Antibody changes at the surface of a PTS EIIA domain

An isoleucine follows a methionine and an alanine in a greasy loop of the target, a PTS EIIA type-2 domain-containing protein from Lactobacillaceae. The binder is an antibody Fv. Nothing here is measured: every structure and every effect is a prediction.

Target: MVKDNLVNLNIHAKTENDVFDYVGNQLISKGYANAGYIEAVKNRENEFPTGLAAPKITLAVPHVDPEFVKSPFIFIGRTENPVKIKQMAINTEIETSNFCFLGIKEGSGQAGLLKNIIYALRNDDFINKLETSRSETELVELYRTYLDKEN

Starting binder: VH: QVQLVQSGAEVKKPGASVKVSCKASGYTFTRSAINWVRQATGQGLEWMGGMAPKFGYPGYAQKFQGRVTMTTNTAISTAYMELSSLRSEDTAVYYCVRWQNIRKGGGVYLVTDPWGQGTLVTVSS VL: QSVLTQPPSASGTPGQRVTISCSGSSSNIGSEDVSWYQQLPGTAPKLLIYSNNNRPSGVPDRFSGSKSGTSASLAIGGLQSEDEADYYCAALDSSLDASWVFGGGTRLTVL

The predicted pose of the binder on its target:
């Protein structure tokens, strides 16, 4: 699901909604999401903040109900400057440049994918590489290693 | 009817651990968060942390970092709070509470209900 | 020492209007929404007001909340004997490793 054309490390955005607009338009134009996706991801993030904090890094994991997904995807985004988001579970404001957009189909390994993200954030190798990586190829391989596992 | 039902009272010795359960019913457990708050006898309320069941993700108050572990079993809609290295000052009633974000008009609002009935934990030597 | 400051007690007679204040700072009440909780003796807290001035279903309209600057207020009109309880304000606080902070509580006596 991690693909070379579903990555952008230089997203120009001032707010999380700017990120959702940019990434959502990419996903719709490439056939991964339907026309309702952008509104859906904004609404879902409001109802269920996905900001995750780890010792050196923060990450948002925006996602939607399966009805807005045409084909499974993971979109890897990084903004030029940190944007404000709410932290999962506790609603407090944090900042992040790192976004991992999930497109999950009904009845797939959705629970396994969500767990893999949390395990990755507990792994020093993932955190250090995510913090220091500056190439799309490196980030695609990093996320593929930790999230796109065969069992 | 939305409910949070907690496990029964516990008596512990200093240095032990306690694990309190909080069973949710009447809503989709994985679409909301569970937060934990304690209240020592005759005292105010103190937030301990929160848990997002969908991701298994906790956020802990700094005071409890290293002593508290929050977990869930989504198959039975149950959240757990475990506090280790207990001291007498940990004697308190421990509450779970649902945290839900709702959209209303043009805004998004945090709604913090219901609360569990509370679990008394007594730490005595 | 609670992060939010409330008077330790308040009193009124049936039918009167009582207000309970809650004072905070720019890192909590000044930038975040306020919630209020009623705690009857021996029971769990119950959400009374969320997001400054919203009542959940089942809370009578004689309870109202307001916020101005770094302070919030709970008003109870038409005071009734069952309103005798402890009342807590709360808000998120983003100034340090973000937390949910509470007032010290106000014990309301209905005379």
């Amino acid at each position: 699901m991690v693909k070379d054309n579903l990555v952008n490390l230089n997203i120009h955005a001032k707010t999380e909604n700017d990120v959702f607009d940019y990434v959502g338009n990419q996903l719709i134009s490439k056939g991964y999401a339907n026309a309702g996706y952008i509104e859906a991801v904004k609404n879902r993030e409001n109802e269920f903040p996905t900001g995750l904090a780890a010792p050196k890094i923060t990450l948002a994991v925006p996602h939607v109900d399966p009805e807005f997904v045409k084909s499974p995807f993971i979109f890897i985004g990084r903004t030029e400057n940190p944007v404000k988001i709410k932290q999962m579970a506790i609603n407090t404001e944090i900042e992040t440049s790192n976004f991992c957009f999930l497109g999950i189909k009904e009845g797939s390994g959705q629970a396994g994918l969500l767990k893999n993200i949390i395990y990755a954030l507990r792994n020093d190798d993932f955190i250090n590489k995510l913090e220091t990586s500056r190439s799309e190829t490196e980030l695609v391989e990093l996320y593929r290693t930790y999230l796109d596992k065969e069992n | 009817q939305v409910q949070l039902v907690q496990s029964g009272a516990e008596v512990k010795k200093p240095g032990a651990s306690v694990k309190v359960s909080c069973k949710a019913s009447g809503y989709t457990f994985t679409r909301s968060a569970i937060n934990w708050v304690r209240q020592a006898t005759g005292q105010g309320l103190e937030w301990m942390g929160g848990m997002a069941p969908k991701f298994g993700y906790p956020g802990y108050a700094q005071k409890f970092q290293g002593r508290v572990t929050m977990t869930t079993n989504t198959a039975i809609s149950t959240a757990y709070m475990e506090l280790s290295s207990l001291r007498s000052e940990d004697t308190a009633v421990y509450y779970c509470v649902r945290w839900q974000n709702i959209r209303k008009g043009g805004g998004v609002y945090l709604v913090t209900d219901p609360w569990g009935q509370g679990t008394l934990v007594t730490v005595s030597s | 020492q609670s992060v939010l400051t409330q008077p330790p007690s308040a009193s009124g007679t049936p039918g009167q209007r009582v207000t309970i204040s809650c004072s905070g700072s720019s890192s909590n009440i000044g930038s975040e929404d306020v919630s209020w909780y009623q705690q009857l003796p021996g029971t769990a807290p119950k959400l009374l007001i969320y997001s400054n001035n919203n009542r959940p279903s089942g809370v009578p309209d004689r309870f109202s909340g307001s916020k101005s600057g770094t302070s919030a207020s709970l008003a109870i009109g038409g005071l009734q004997s069952e309103d005798e309880a402890d009342y807590y304000c709360a808000a998120l606080d983003s100034s340090l490793d973000a937390s949910w902070v509470f007032g010290g509580g106000t014990r309301l006596t209905v005379l």

Numbering is sequential along each chain. H: and L: mark the binder's heavy and light chains; unprefixed residues, such as that isoleucine, Ile90, are the target's. Each mutant is made from, and compared with, the best design so far, called the parent.

(1) H:p.Arg103His changes a CDR-H3 arginine that lies against Asn43 and hydrogen-bonds to it. Following this change, the complex shows greatly impaired predicted binding. Histidine still touches Asn43 but loses the hydrogen bond, probably because it lacks arginine's reach.

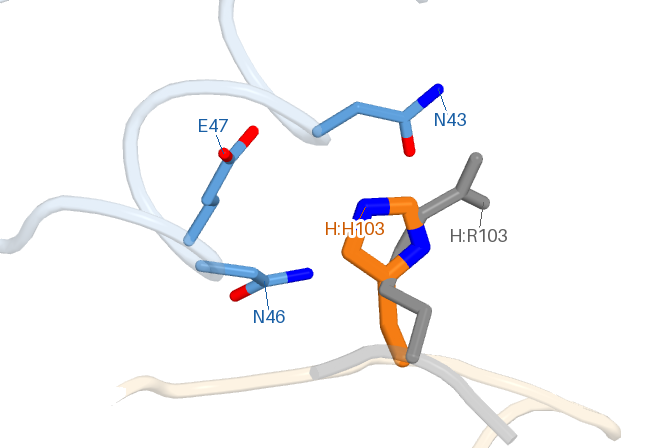
H:p.Arg103His near Asn43, Asn46 and Glu47, with the old side chain gray, the new one orange and target residues blue. These views use one predicted model apiece and draw its polar contacts as dashes; the text follows the consensus of the predictions, so the two can differ.

(2) L:p.Asp97Asn removes a negative charge from a CDR-L3 position with no lasting target contact. Due to this change, the modelled interaction is reinforced, and the mutant becomes the parent. Asparagine makes no lasting contact either, though H:Arg103 now rests against Glu47. Less negative charge may suit a site bearing Glu47 and Glu93, but no direct contact explains the gain.

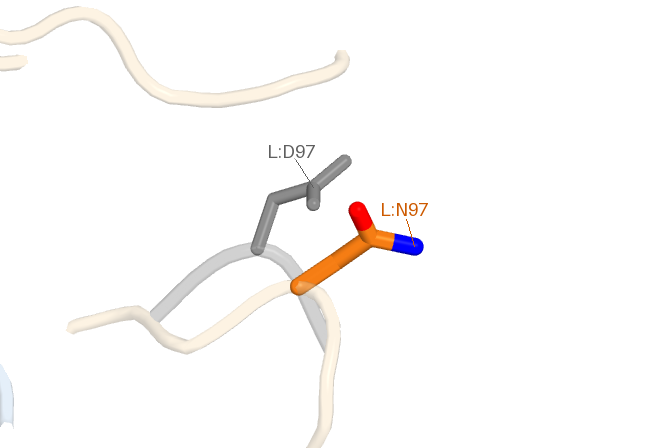
L:p.Asp97Asn, with no target residue close enough to draw.

(3) H:p.Trp99Asp + H:p.Asn101Gln alters two CDR-H3 residues. The tryptophan covers Ile90 and Asn91; the asparagine touches Glu47 and hydrogen-bonds to Asn91. The binder bearing both is predicted to stick far worse than the parent. It has no reliable docked position. Putting a charge beside Ile90 could be costly, as could lengthening the amide.

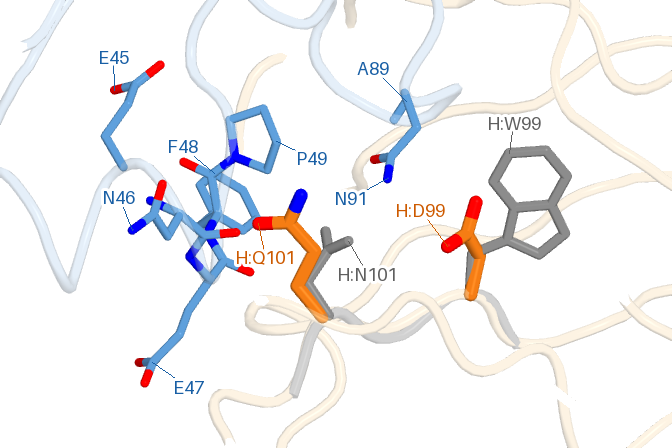
H:p.Trp99Asp + H:p.Asn101Gln overlaid on the parent's pose, near Glu47, Ala89 and Asn91.

(4) L:p.Leu96Arg + L:p.Ala98Pro changes CDR-L3, where the leucine has no persistent contact and the alanine touches Thr92. If you make these changes, predicted binding goes up, and both are carried forward. Proline keeps the Thr92 contact, while arginine finds no steady partner. A stiffer loop or a more positive charge might help; the contacts do not say which.

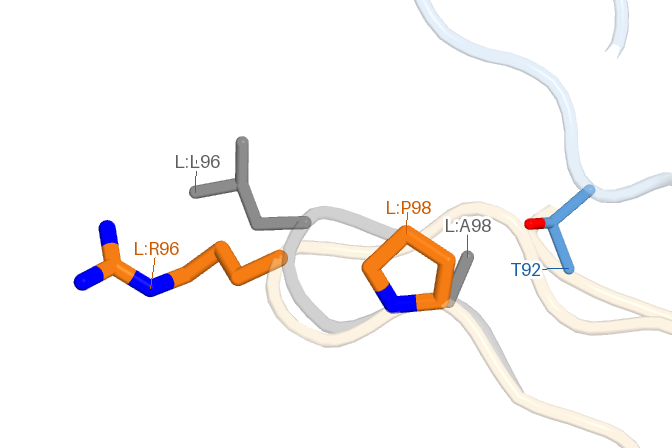
L:p.Leu96Arg + L:p.Ala98Pro near Thr92.

(5) L:p.Glu32Gly + L:p.Ser94Asn replaces a CDR-L1 glutamate with no stable contact and a CDR-L3 serine that grazes Glu93. Should both changes be made, recognition is expected to continue essentially unaltered, so the parent stays. Glycine makes no contact, while asparagine lies against Glu93 and hydrogen-bonds to its backbone. That gain may be small, or offset by the glycine.

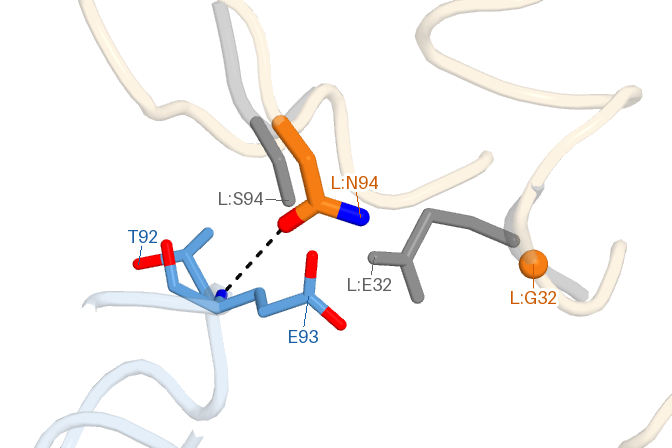
L:p.Glu32Gly + L:p.Ser94Asn near Thr92 and Glu93.

(6) H:p.Phe55Asn + H:p.Val108Thr changes a CDR-H2 ring nestled among Phe48, His63, Met88, Leu114 and Ile118, and a CDR-H3 valine touching Asn46. Following these changes, computed binding is severely impaired. The model cannot place the binder with confidence. A small amide probably fills that largely hydrophobic patch poorly, although the threonine may contribute.

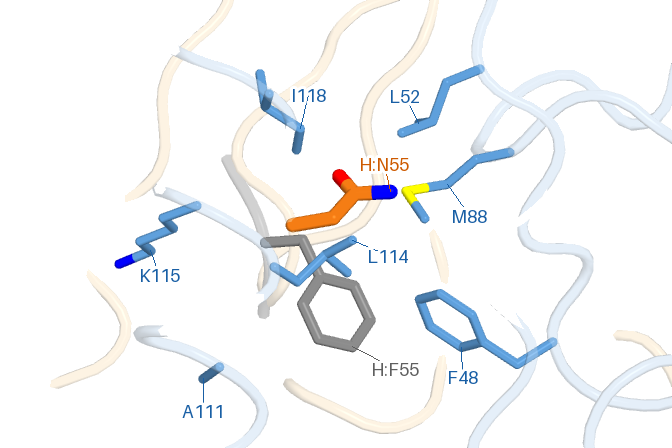
H:p.Phe55Asn overlaid on the parent's pose, near Phe48, Met88, Leu114 and Ile118.

(7) L:p.Leu92Val + L:p.Ser99Thr alters a CDR-L3 leucine resting on Asn91 and a serine brushing Thr92. Due to this pair, the predicted interaction is reinforced, giving a new parent. Both new side chains press against Thr92, which L:Pro98 leaves, and L:Ser94 gains a hydrogen bond to the Glu93 backbone. Compact, branched residues seem to fit this strand, though neither can be credited alone.

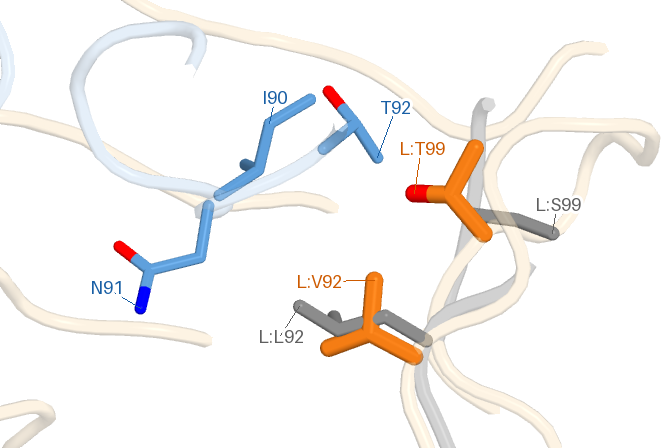
L:p.Leu92Val + L:p.Ser99Thr near Ile90, Asn91 and Thr92.

(8) H:p.Arg31Thr + L:p.Ser94Leu changes a CDR-H1 arginine that forms a salt bridge with Asp65, close to the like-charged Arg44. The serine touches Thr92 and Glu93, bonding to the latter's backbone. The binder bearing this pair is expected to stick far worse than the parent. No dependable pose emerges. Threonine cannot form the salt bridge and leucine has no hydroxyl, so either loss could matter.

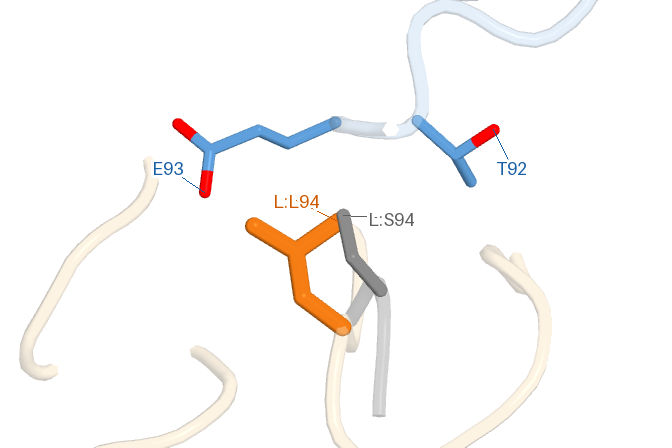
L:p.Ser94Leu overlaid on the parent's pose, near Thr92 and Glu93.

(9) H:p.Tyr57Leu + H:p.Gly59Glu lies in CDR-H2. The tyrosine contacts Leu52, Met88 and Ile118 and hydrogen-bonds to Gln87 and the Ala53 backbone; the glycine skims Ile90. If you make both changes, modelled binding goes down sharply. Leucine retains only Ile118, and glutamate lies against Ile90. H:Ala52 gains contact with Phe48, but framework H:Trp47 leaves Ile90 and H:Arg103 loses a salt bridge with Glu47. Both the lost tyrosine bonds and an acid on a greasy residue plausibly hurt.

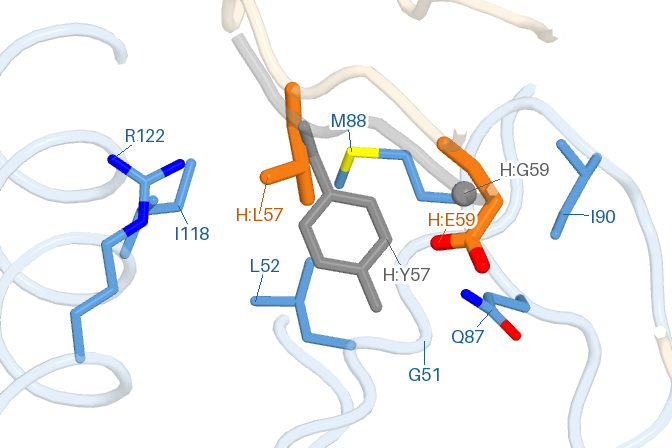
H:p.Tyr57Leu + H:p.Gly59Glu near Leu52, Met88, Ile90 and Ile118.

(10) H:p.Phe55Tyr + H:p.Trp99Met replaces the ring in the Phe48 patch and the ring over Ile90 and Asn91. Should these changes be made, predicted recognition will deteriorate greatly. The binder shifts: tyrosine lies against Arg44, methionine keeps only Ile90, and both the Asp65 salt bridge and the Glu93 backbone bond disappear. The patch may not accommodate a hydroxyl, but the smaller methionine could also be responsible.

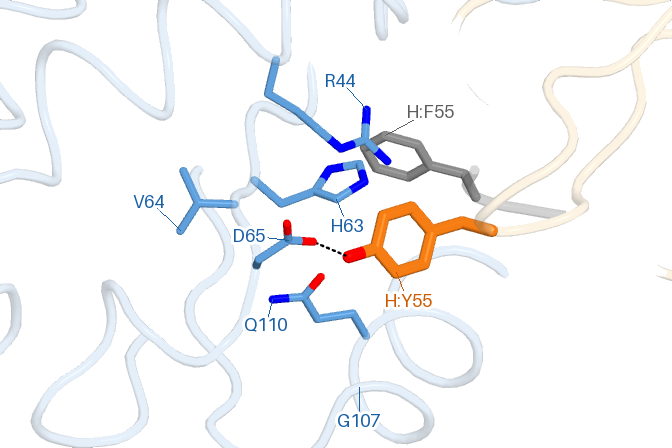
H:p.Phe55Tyr near Arg44, His63 and Asp65, with the parent overlaid on the mutant's pose.

(11) H:p.Gly50Lys + H:p.Leu110Gly changes a CDR-H2 glycine just reaching Ala89 and Ile90, and a CDR-H3 leucine grazing Asn91. Following this pair, the complex shows heavily impaired predicted binding. Its arrangement is too uncertain to read contacts from. Lysine may crowd the target loop, while the new glycine may loosen CDR-H3.

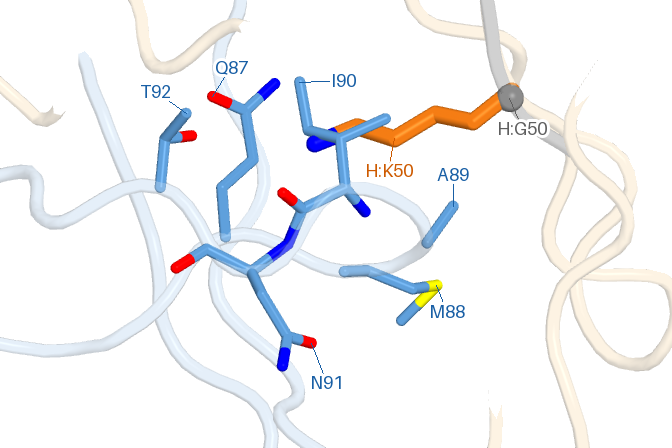
H:p.Gly50Lys overlaid on the parent's pose, near Met88, Ala89 and Ile90.

(12) H:p.Arg31Gln + L:p.Val92His changes the partner of Asp65 and a valine against Thr92. Due to these changes, the computed interaction is badly undermined. Glutamine merely brushes Phe48. Histidine still meets Thr92, but L:Thr99 yields its contact there to L:Pro98, the Glu93 backbone bond goes, and L:Glu32 approaches the like-charged Glu93. The missing salt bridge and a crowded CDR-L3 are both candidate causes.

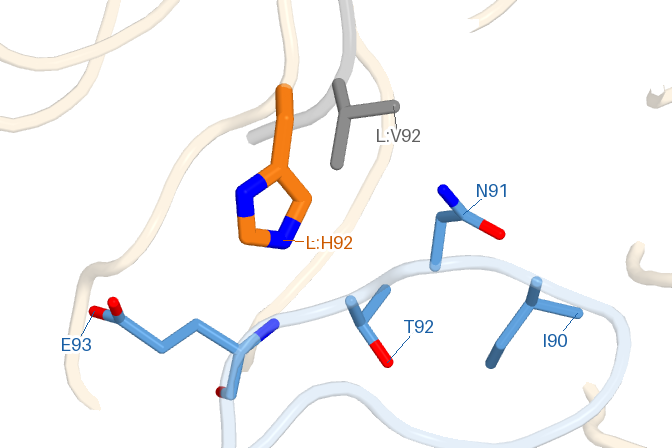
L:p.Val92His near Asn91, Thr92 and Glu93.

(13) H:p.Gly50Leu + H:p.Leu110Gly revisits the light contacts with Ala89, Ile90 and Asn91. The binder bearing these changes is predicted to stick much worse than the parent. Again there is no trustworthy pose. Leucine is uncharged, which suggests that bulk at H:Gly50 is a problem, but H:p.Leu110Gly is shared with mutant 11 and could explain both results.

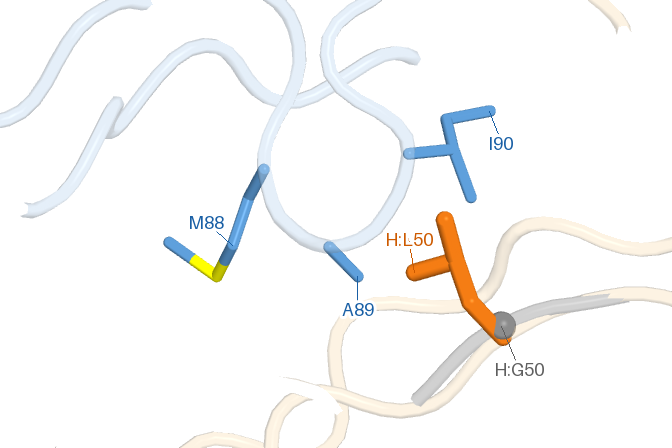
H:p.Gly50Leu overlaid on the parent's pose, near Met88, Ala89 and Ile90.

(14) H:p.Tyr57Arg replaces the tyrosine that lies on Leu52, Met88 and Ile118 and bonds to Ala53 and Gln87. If you make this change, expected binding goes down steeply. The binder finds no convincing placement. This single change isolates the position: a flexible cation apparently cannot replace a ring that combines hydrophobic contact with hydrogen bonding, and the target's nearby Arg122 may repel it.

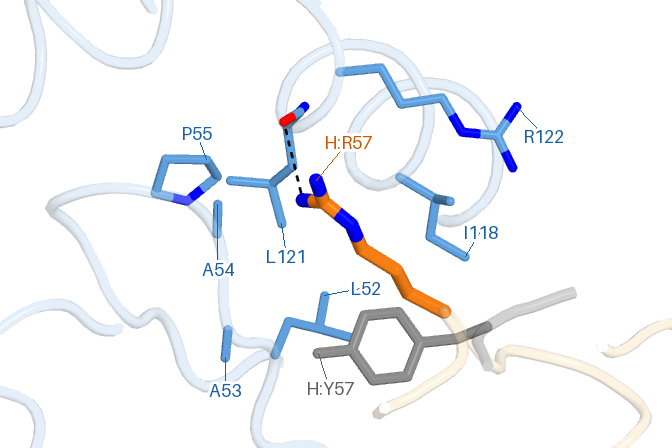
H:p.Tyr57Arg near Leu52, Ala53, Ile118 and Arg122.

(15) H:p.Lys54Leu + H:p.Asn101Leu changes two hydrogen-bonding residues. The CDR-H2 lysine, near Arg44, bonds to His63 and touches Phe48 and Leu114; the asparagine bonds to Asn91 and touches Glu47. Should both become leucine, modelled recognition will deteriorate severely. The pose becomes unreliable. Neither leucine side chain can hydrogen-bond, which probably outweighs any relief of repulsion from Arg44.

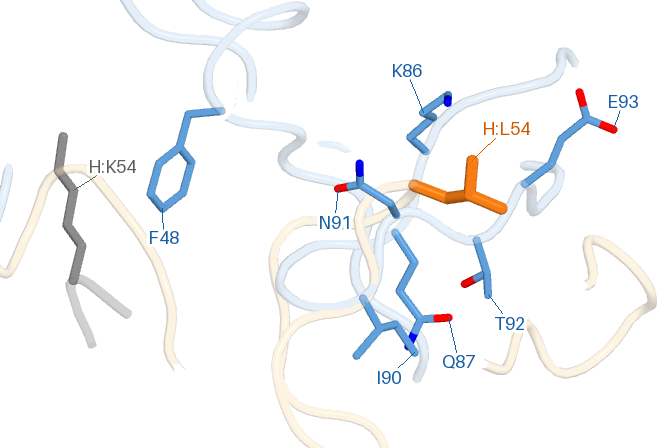
H:p.Lys54Leu overlaid on the parent's pose, with Phe48, Ile90 and Asn91 among the residues drawn.

(16) H:p.Trp99Ser + H:p.Arg103Thr replaces the tryptophan over Ile90 and Asn91 and the arginine that touches Asn43 and forms a salt bridge with Glu47. Following these changes, the complex shows impaired predicted binding. Serine only skims Ala89, threonine only skims Asn46 and Glu47, and the Asp65 salt bridge is also lost. H:Leu110 settles against Asn91 and L:Trp100 bonds to the Ile90 backbone, perhaps explaining why the loss is milder than in other mutants at these positions.

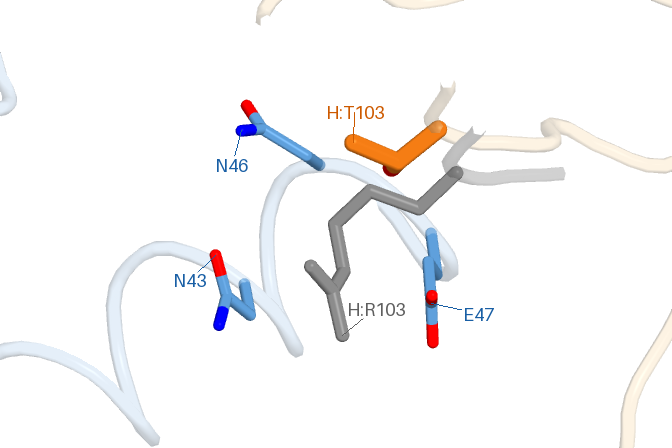
H:p.Arg103Thr near Asn43, Asn46 and Glu47.

The best design is mutant 7, predicted to bind far better than the start. It carries L:p.Leu92Val + L:p.Leu96Arg + L:p.Asp97Asn + L:p.Ala98Pro + L:p.Ser99Thr, all in CDR-L3. Its modelled interface is confident and also includes a salt bridge from L:Glu32 to Lys86.

Final binder: VH: QVQLVQSGAEVKKPGASVKVSCKASGYTFTRSAINWVRQATGQGLEWMGGMAPKFGYPGYAQKFQGRVTMTTNTAISTAYMELSSLRSEDTAVYYCVRWQNIRKGGGVYLVTDPWGQGTLVTVSS VL: QSVLTQPPSASGTPGQRVTISCSGSSSNIGSEDVSWYQQLPGTAPKLLIYSNNNRPSGVPDRFSGSKSGTSASLAIGGLQSEDEADYYCAAVDSSRNPTWVFGGGTRLTVL

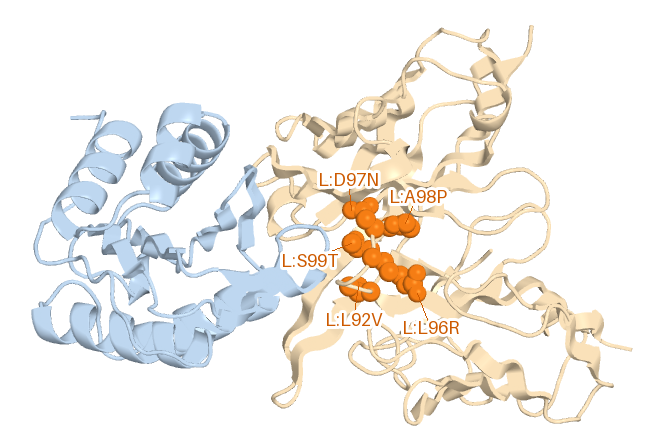
The final complex, with the target pale blue, the binder pale orange and side chains differing from the start as orange spheres.

The predictions favor aromatic cover for this target's hydrophobic surface: H:Phe55 among Phe48, Met88 and Leu114, H:Tyr57 on Leu52 and Ile118 with its hydrogen bonds, and H:Trp99 and H:Trp47 on Ile90. Around these they favor arginines at H:31 and H:103 for Asp65 and Glu47, and hydrogen bonds from H:Lys54 to His63 and H:Asn101 to Asn91. In CDR-L3, they favor compact, branched residues against Thr92, a small polar residue beside the Glu93 backbone, and a neutral amide over an acid at L:97.

They argue against shrinking or charging the aromatic residues, removing the salt bridges, and placing bulk or charge beside Ala89 and Ile90. Most of those warnings rest on paired changes; only H:Tyr57 and H:Arg103 are shown to be sensitive on their own.